Side-chain recognition between a minibinder and RimM

The target is RimM from Proteinivorax, a maturation factor for the small ribosomal subunit. The site combines a loop with exposed backbone groups, a neighboring patch of basic residues, and a helical stretch bearing aliphatic and small polar side chains.

Target sequence: MNKERIKVGKIVTTHGIKGEVKVVPLTDFEERFNRGEKLYINNKLYIIEKSRFHKQQFCIKFTGYDDINKVSHLVNQFLEINKSDIKNLPKDRFYFFQLEGCNVYTSTGEFLGVLTSVKRTGSNDVYIVKGEREFLIPALKKVVTKVDVDNKRIVITPMEGMLD

Starting minibinder, 84 residues: SYLEKQGVLSFYFNLEHEKLKANGQIKEAIELAKFLIEKNKKLIKEAKKDPEEYEEEIESFEQHLEFYKKEKKKLIKQYKENNQ

This is the structural model for those sequences.
């Protein structure tokens, strides 16, 4: 079944008492959370009034939501966009849902496993790939040489020692 | 860290406080507010030992401290008026 909405973040807690929330992004396209951007939570539209990035999370305030009691019910909910609002991302940018489930191969054709999650770090995203064992693949251009989300295929060219 | 985890717990304490008020448990809401005032005072003191690292947490704890000071006053007044 095709969903009309795509998850782009998760509200994990409140911040302060003035209506701010902490959001874990589910995309490396950070401009999604800029001031003025529109997002859905439980089929209701919210507009970002302010956002700031700190310690791998966004702190977001929605227009019209000025106290903790107006946003507490949003905790553990997802921020979503319409599938029709997914436009071509800039080159090399993906939503994490596009990457999850992709089969991961080396440039010589060896199957490493399936990408199960993407972890944001202070420097680069890390792909968690689960096959016979777990691989932690830094999402560097020199390492991740092809991403074909339509065919669920990712090709990596590992640097020496990366796969141990 | 401990202080970051305490920031997350603020959400749950606020939920509990709102639940007590909604249930009409005004005495319990007053006591929780008193506890949260003291808790946030201690958290602010601890966080200020490294204020550059915990700037965001300090901001949140200070907002909660002021909020529960106001809530306590309001609820005590309400309780006295309802029990005259």
């Amino acid at each position: 079944m095709n969903k009309e909405r795509i998850k782009v973040g998760k509200i994990v807690t409140t911040h302060g008492i003035k209506g701010e929330v902490k959001v874990v992004p589910l995309t490396d396209f950070e401009e999604r959370f800029n001031r003025g951007e529109k997002l859905y939570i439980n089929n209701k539209l919210y507009i970002i009034e302010k956002s700031r990035f700190h310690k791998q999370q966004f702190c977001i305030k929605f227009t019209g939501y000025d106290d903790i009691n107006k946003v507490s019910h949003l905790v553990n909910q997802f921020l979503e966009i319409n599938k029709s609002d997914i436009k071509n991302l800039p080159k090399d940018r993906f939503y994490f849902f596009q990457l999850e489930g992709c089969n991961v191969y080396t440039s010589t054709g060896e199957f490493l496993g399936v990408l199960t999650s993407v972890k944001r770090t202070g420097s680069n995203d890390v792909y968690i790939v689960k096959g016979e064992r777990e691989f932690l693949i830094p999402a560097l251009k020199k390492v991740v040489t092809k991403v074909d989300v339509d065919n669920k295929r990712i090709v990596i060219t590992p640097m020496e020692g990366m796969l141990d | 860290s401990y202080l970051e985890k305490q920031g997350v717990l603020s959400f749950y304490f606020n939920l509990e406080h709102e639940k007590l008020k909604a249930n009409g448990q005004i005495k319990e809401a007053i006591e929780l507010a008193k506890f949260l005032i003291e808790k946030n005072k201690k958290l602010i003191k601890e966080a200020k030992k490294d204020p550059e690292e915990y700037e965001e947490e300090i901001e949140s704890f200070e907002q909660h401290l002021e909020f529960y000071k106001k809530e306590k006053k309001k609820l005590i007044k309400q309780y006295k008026e309802n029990n005259q």

The binder's first helix lies against target Thr13, Thr14 and the stretch from Ile68 to Val75. Its third helix follows the target loop from Gly16 to Lys18 and reaches Arg52 and His54. All structures and binding effects here are computed rather than measured, and may be mistaken. Each design is made from and compared with the reference, the best design so far.

Ser60Leu is predicted to impair binding severely. The binder's serine hydrogen-bonds to the backbone of target Gly16, whereas the leucine variant cannot be placed reliably on the target. Leucine has no hydroxyl and is probably too bulky for so close an approach. Serine stays.

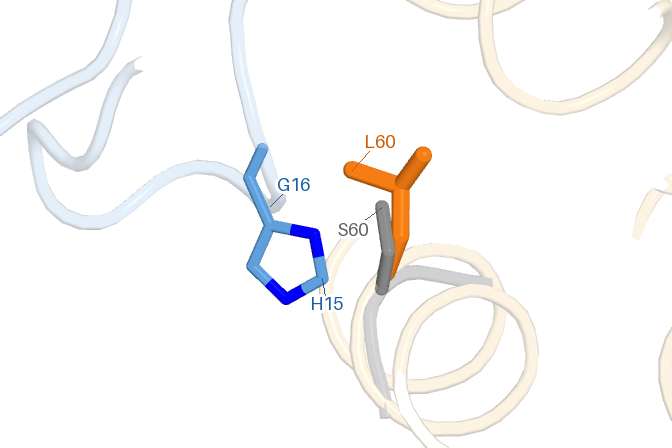
Ser60Leu laid onto the earlier design's pose, with the old side chain in gray, the new one in orange, and target His15 and Gly16 in blue. In every panel, a dashed line is a polar contact in that particular model; a bond that most other predictions lack is treated as absent in the text.

His64Val is strongly disfavored by the calculation and is discarded. Histidine rests against target Gly16 and Ile17; with valine, no dependable binding geometry emerges. A short, β-branched side chain may fail to reach the loop, and it also suits a helix less well.

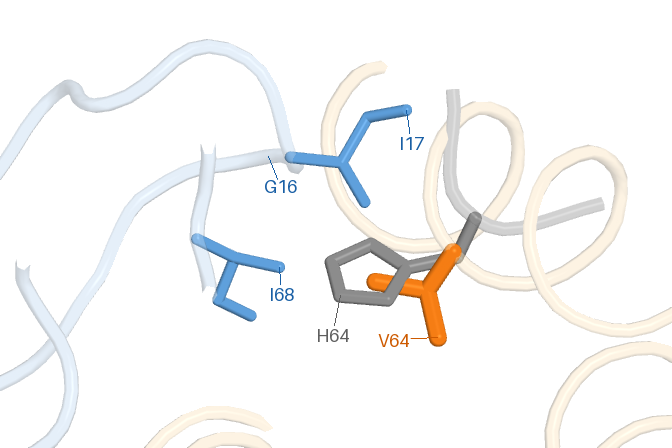
His64Val beside target Gly16, Ile17 and Ile68.

Leu15Arg + His64Tyr is expected to enhance affinity and becomes the reference. Tyrosine keeps the contacts with target Gly16 and Ile17 and extends to Ile68. Binder Leu15 only grazes target Ser72, and the arginine finds no lasting partner. The longer aromatic side chain is thus the likelier cause, although the replacements are not tested separately.

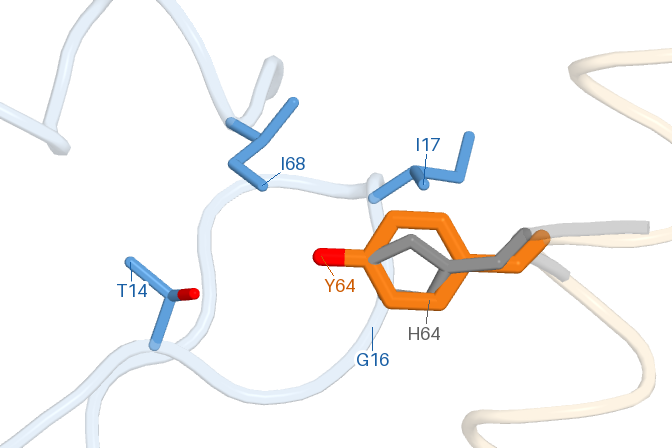
His64Tyr among target Thr14, Gly16, Ile17 and Ile68.

With Asn14Phe, the modelled interface improves, and the replacement is kept. Asparagine touches target Ile68 and hydrogen-bonds to Asn69. Phenylalanine retains only the Ile68 contact, and binder Glu18 also loses its packing against Asn69. Covering the isoleucine with a nonpolar ring apparently outweighs these losses.

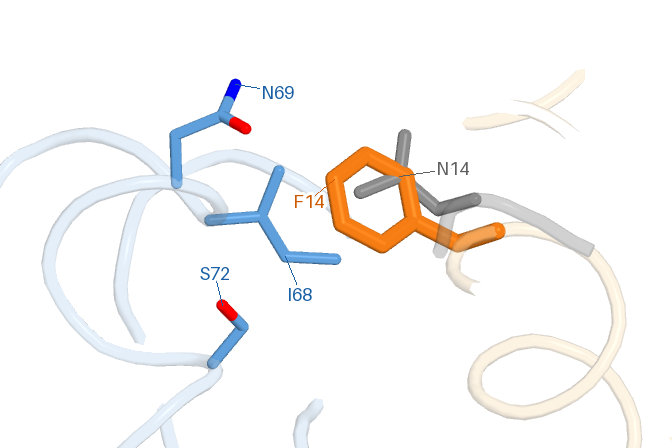
Asn14Phe facing target Ile68, Asn69 and Ser72.

Phe14His + Glu16Lys + Gln63Glu is a much poorer predicted binder and is not adopted. Histidine still meets target Ile68 and adds a hydrogen bond to Asn69, while binder position 16 has no persistent contact in either form. Glu63 preserves glutamine's hydrogen bond to the target Ile17 backbone and its contact with Lys18, but loses Gly16. A charge beside the loop backbone may be costly, as may a more polar ring on Ile68; the effects cannot be separated.

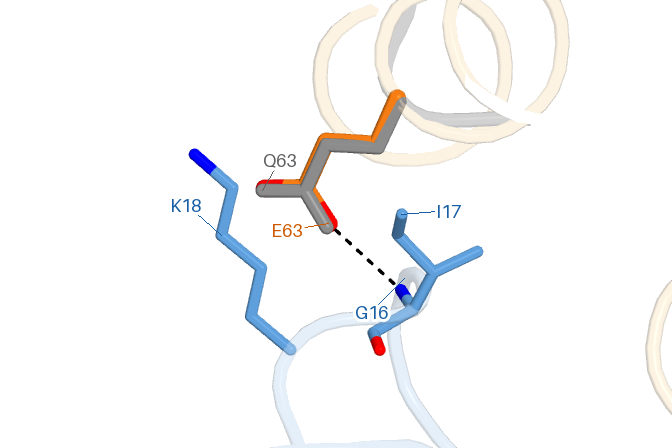
Gln63Glu alongside target Gly16, Ile17 and Lys18.

Glu18Asp leaves predicted binding essentially unchanged, so the reference stands. Both acids merely brush target Asn69, which suggests that shortening this peripheral side chain puts little at stake.

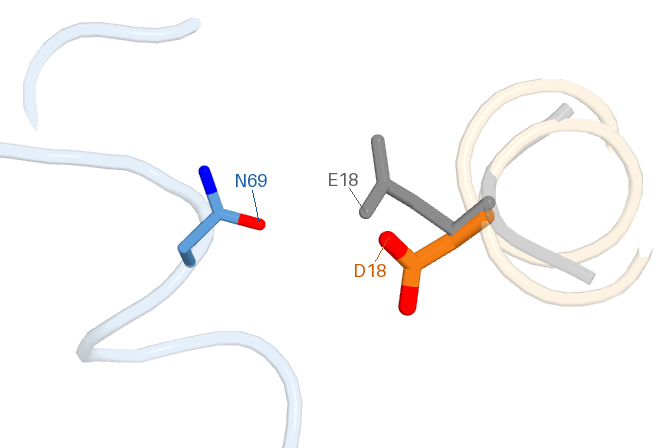
Glu18Asp near target Asn69.

Glu4Asp + Glu56Thr + Tyr64Leu is expected to reduce affinity greatly and is dropped. Aspartate maintains the salt bridge to target Lys55. Threonine gives up the salt bridge and packing with target Arg52, keeps His54, and gains a backbone hydrogen bond to His15. Leucine touches target Ile17 but no longer Gly16 or Ile68. New backbone hydrogen bonds join binder Gly7 and Glu53 to target Thr13 and His54, respectively, and binder Phe14 reaches Asn69, yet these do not compensate. Loss of the ring at position 64 is a plausible contributor, given the valine result.

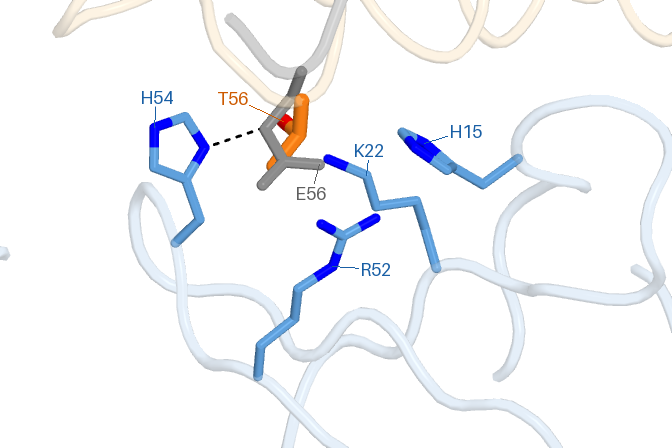
Glu56Thr with target His15, Lys22, Arg52 and His54.

The calculation disfavors Glu18Ala + Glu56Phe + Glu59Asn, leaving the reference in place. Alanine loses a marginal contact with target Asn69, while phenylalanine spreads over target His15, Arg52, His54 and Cys59. Asparagine keeps the hydrogen bond to His15 and removes a like-charge approach to target Glu20. However, both salt bridges to Arg52 disappear, and leaving that arginine without either acid may cost more than the added packing returns.

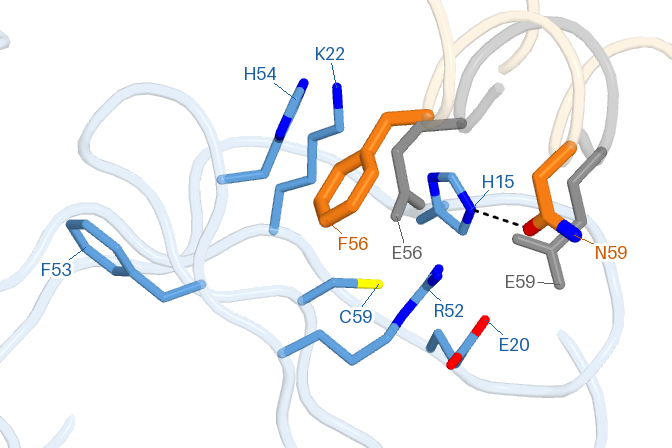
Glu56Phe + Glu59Asn near target His15, Glu20, Arg52, His54 and Cys59.

Phe11Asp + Glu56Arg + Glu59Gln is predicted to impair binding drastically and is set aside. The complex is too uncertain for new contacts to be assigned. In the reference, binder Phe11 lies on target Thr14, Ser72 and Val75, and both glutamates pair with Arg52. Putting a carboxylate on the uncharged patch, removing the acids and bringing a positive charge toward Arg52 could all contribute.

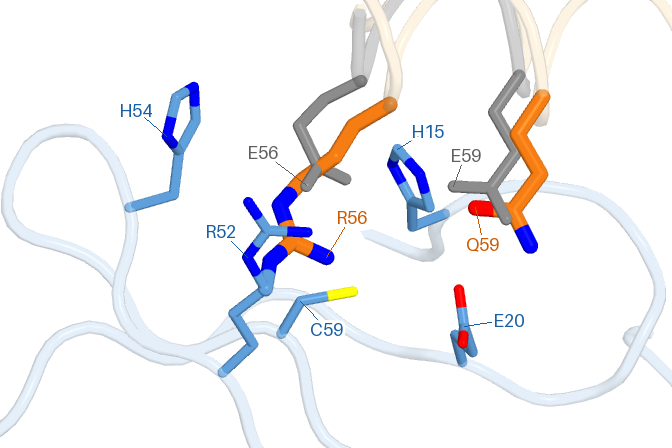
Glu56Arg + Glu59Gln with target His15, Glu20, Arg52 and His54.

Gln63Val gives a far poorer predicted binder, so glutamine is retained. Its side chain lies along target Gly16 and Lys18 and hydrogen-bonds to the Ile17 backbone. The valine variant has no well-defined placement, presumably because it lacks both the reach and the polar tip.

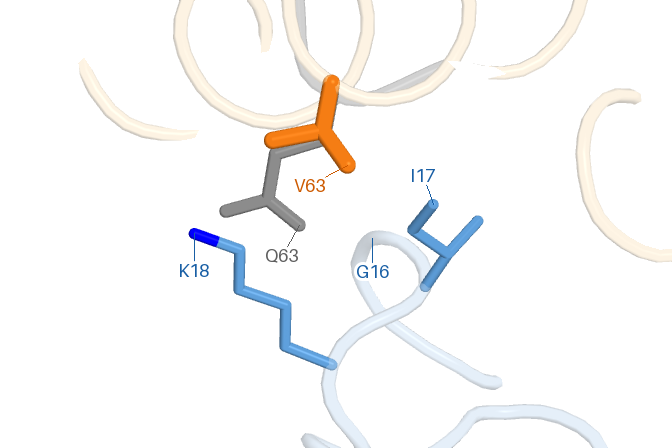
Gln63Val beside target Gly16, Ile17 and Lys18.

Glu56Arg, on its own, is expected to reduce affinity and is not kept. Glutamate lies against target Arg52 and His54 and forms a salt bridge with the former. Arginine holds only the His54 contact, consistent with repulsion between the two positive side chains.

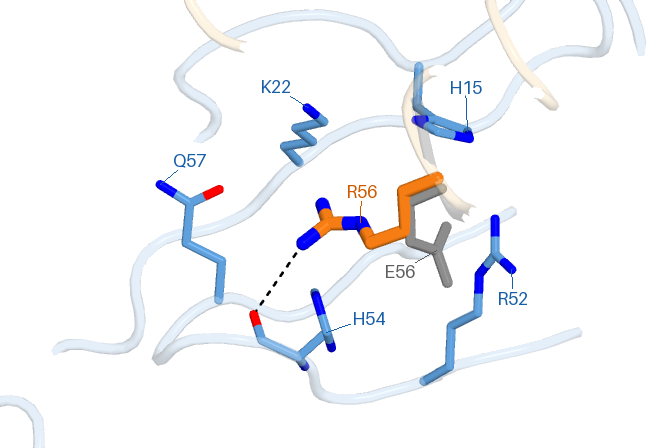
Glu56Arg among target His15, Lys22, Arg52, His54 and Gln57.

Glu56Met is predicted to improve binding and is carried forward. Methionine forfeits the salt bridge but still contacts target Arg52 and His54, and adds His15 and Cys59. Its flexible, nonpolar chain seems to suit this surface better than an acid does. Phenylalanine reaches the same residues in the earlier, disfavored design; the difference may lie in shape, or in binder Glu59 remaining here to pair with Arg52.

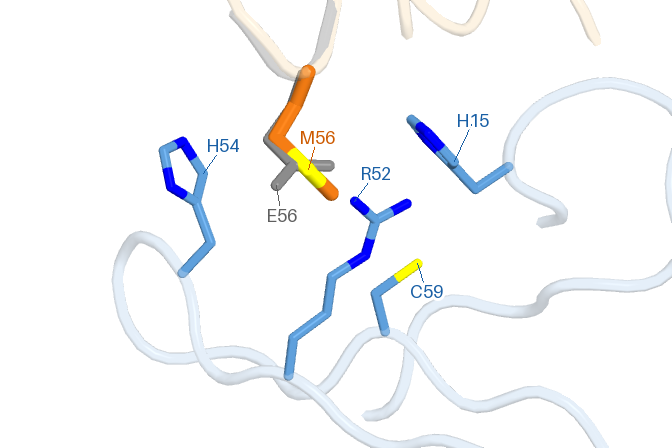
Glu56Met with target His15, Arg52, His54 and Cys59.

With Phe14Tyr + Tyr64Trp, the modelled interface deteriorates, and neither replacement is retained. Binder Tyr14 still touches target Ile68, and Trp64 still meets Gly16, Ile17 and Ile68. Binder Gln63 loses its contact with target Gly16, but otherwise the contacts offer little explanation.

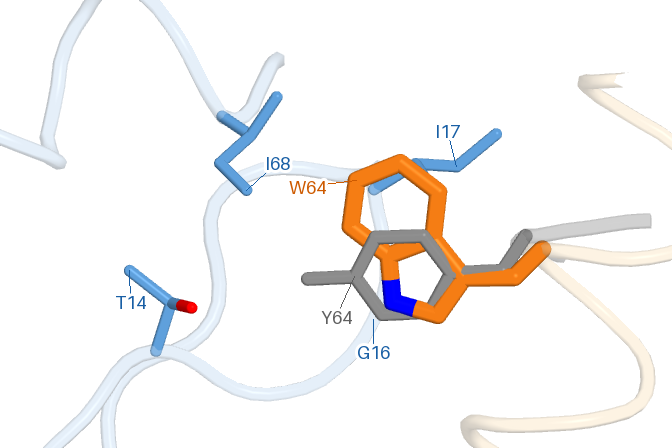
Tyr64Trp among target Thr14, Gly16, Ile17 and Ile68.

Phe14Trp + Arg15Leu + Glu55Pro is favored by the calculation and becomes the reference. Tryptophan extends the contact from target Ile68 to Asn69 and Ser72. Proline settles against target His54, where glutamate has no stable contact, and position 15 returns to leucine without engaging the target. Binder Gln63 loses target Gly16, and binder Tyr64 loses Ile68. The broader ring, the proline or both probably outweigh these losses.

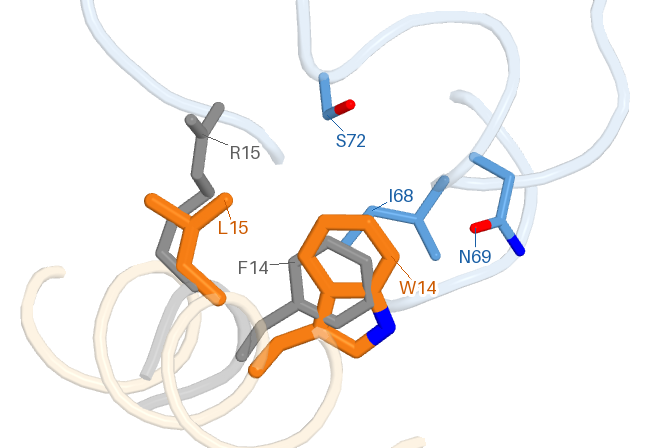
Phe14Trp + Arg15Leu near target Ile68, Asn69 and Ser72.

Phe11Tyr + Tyr64Ser is expected to reduce affinity sharply and is rejected. Binder Tyr11 keeps the contacts with target Thr14, Ser72 and Val75 and adds a hydrogen bond to the Ser72 backbone, while binder Gln63 regains Gly16. Serine, however, loses both tyrosine's packing against target Gly16 and Ile17 and its hydrogen bond to the Gly16 backbone. Uncovering the loop is the likelier cause, though a penalty from Tyr11 cannot be excluded.

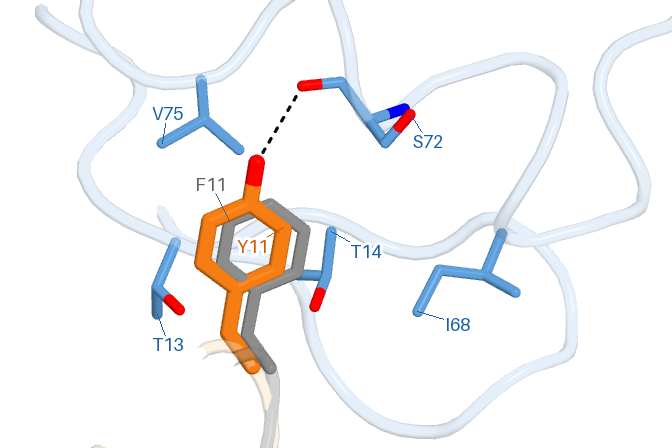
Phe11Tyr with target Thr13, Thr14, Ile68, Ser72 and Val75.

The best design overall carries Asn14Trp + Glu55Pro + Glu56Met + His64Tyr. It is a far better predicted binder than the start, and its interface is modelled with confidence.

Final sequence: SYLEKQGVLSFYFWLEHEKLKANGQIKEAIELAKFLIEKNKKLIKEAKKDPEEYPMEIESFEQYLEFYKKEKKKLIKQYKENNQ

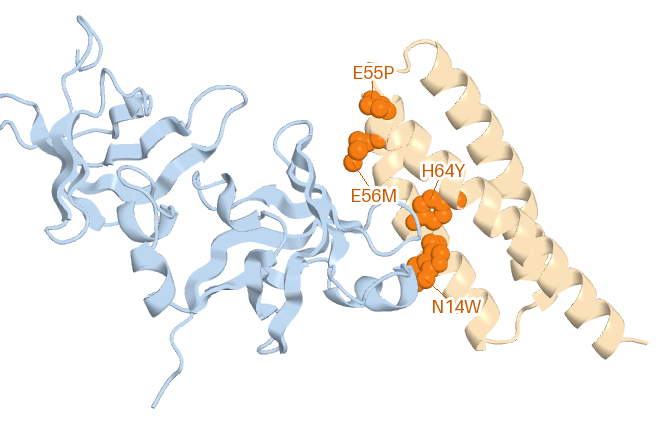
The final complex, with the target in pale blue, the binder in pale orange, and side chains that differ from the start as orange spheres.

At the target's Gly16–Ile17 loop, the predictions favor a small hydrogen-bonding serine at binder position 60, glutamine at 63 and tyrosine at 64, alongside the unvaried Phe67. On the first helix they favor a large, mostly nonpolar ring at 14 to cover target Ile68, with Phe11 retained beside it, although that position is never varied alone. Near target Arg52 and His54, they favor methionine at binder position 56, accompanied in the best design by Pro55 and the salt bridge from Glu59.

The predictions argue against aliphatic replacements along the loop, a positive charge at 56 and, less certainly, removing both acids facing target Arg52. Extra hydrogen bonds elsewhere do not rescue the designs that lose the aromatic ring at 64.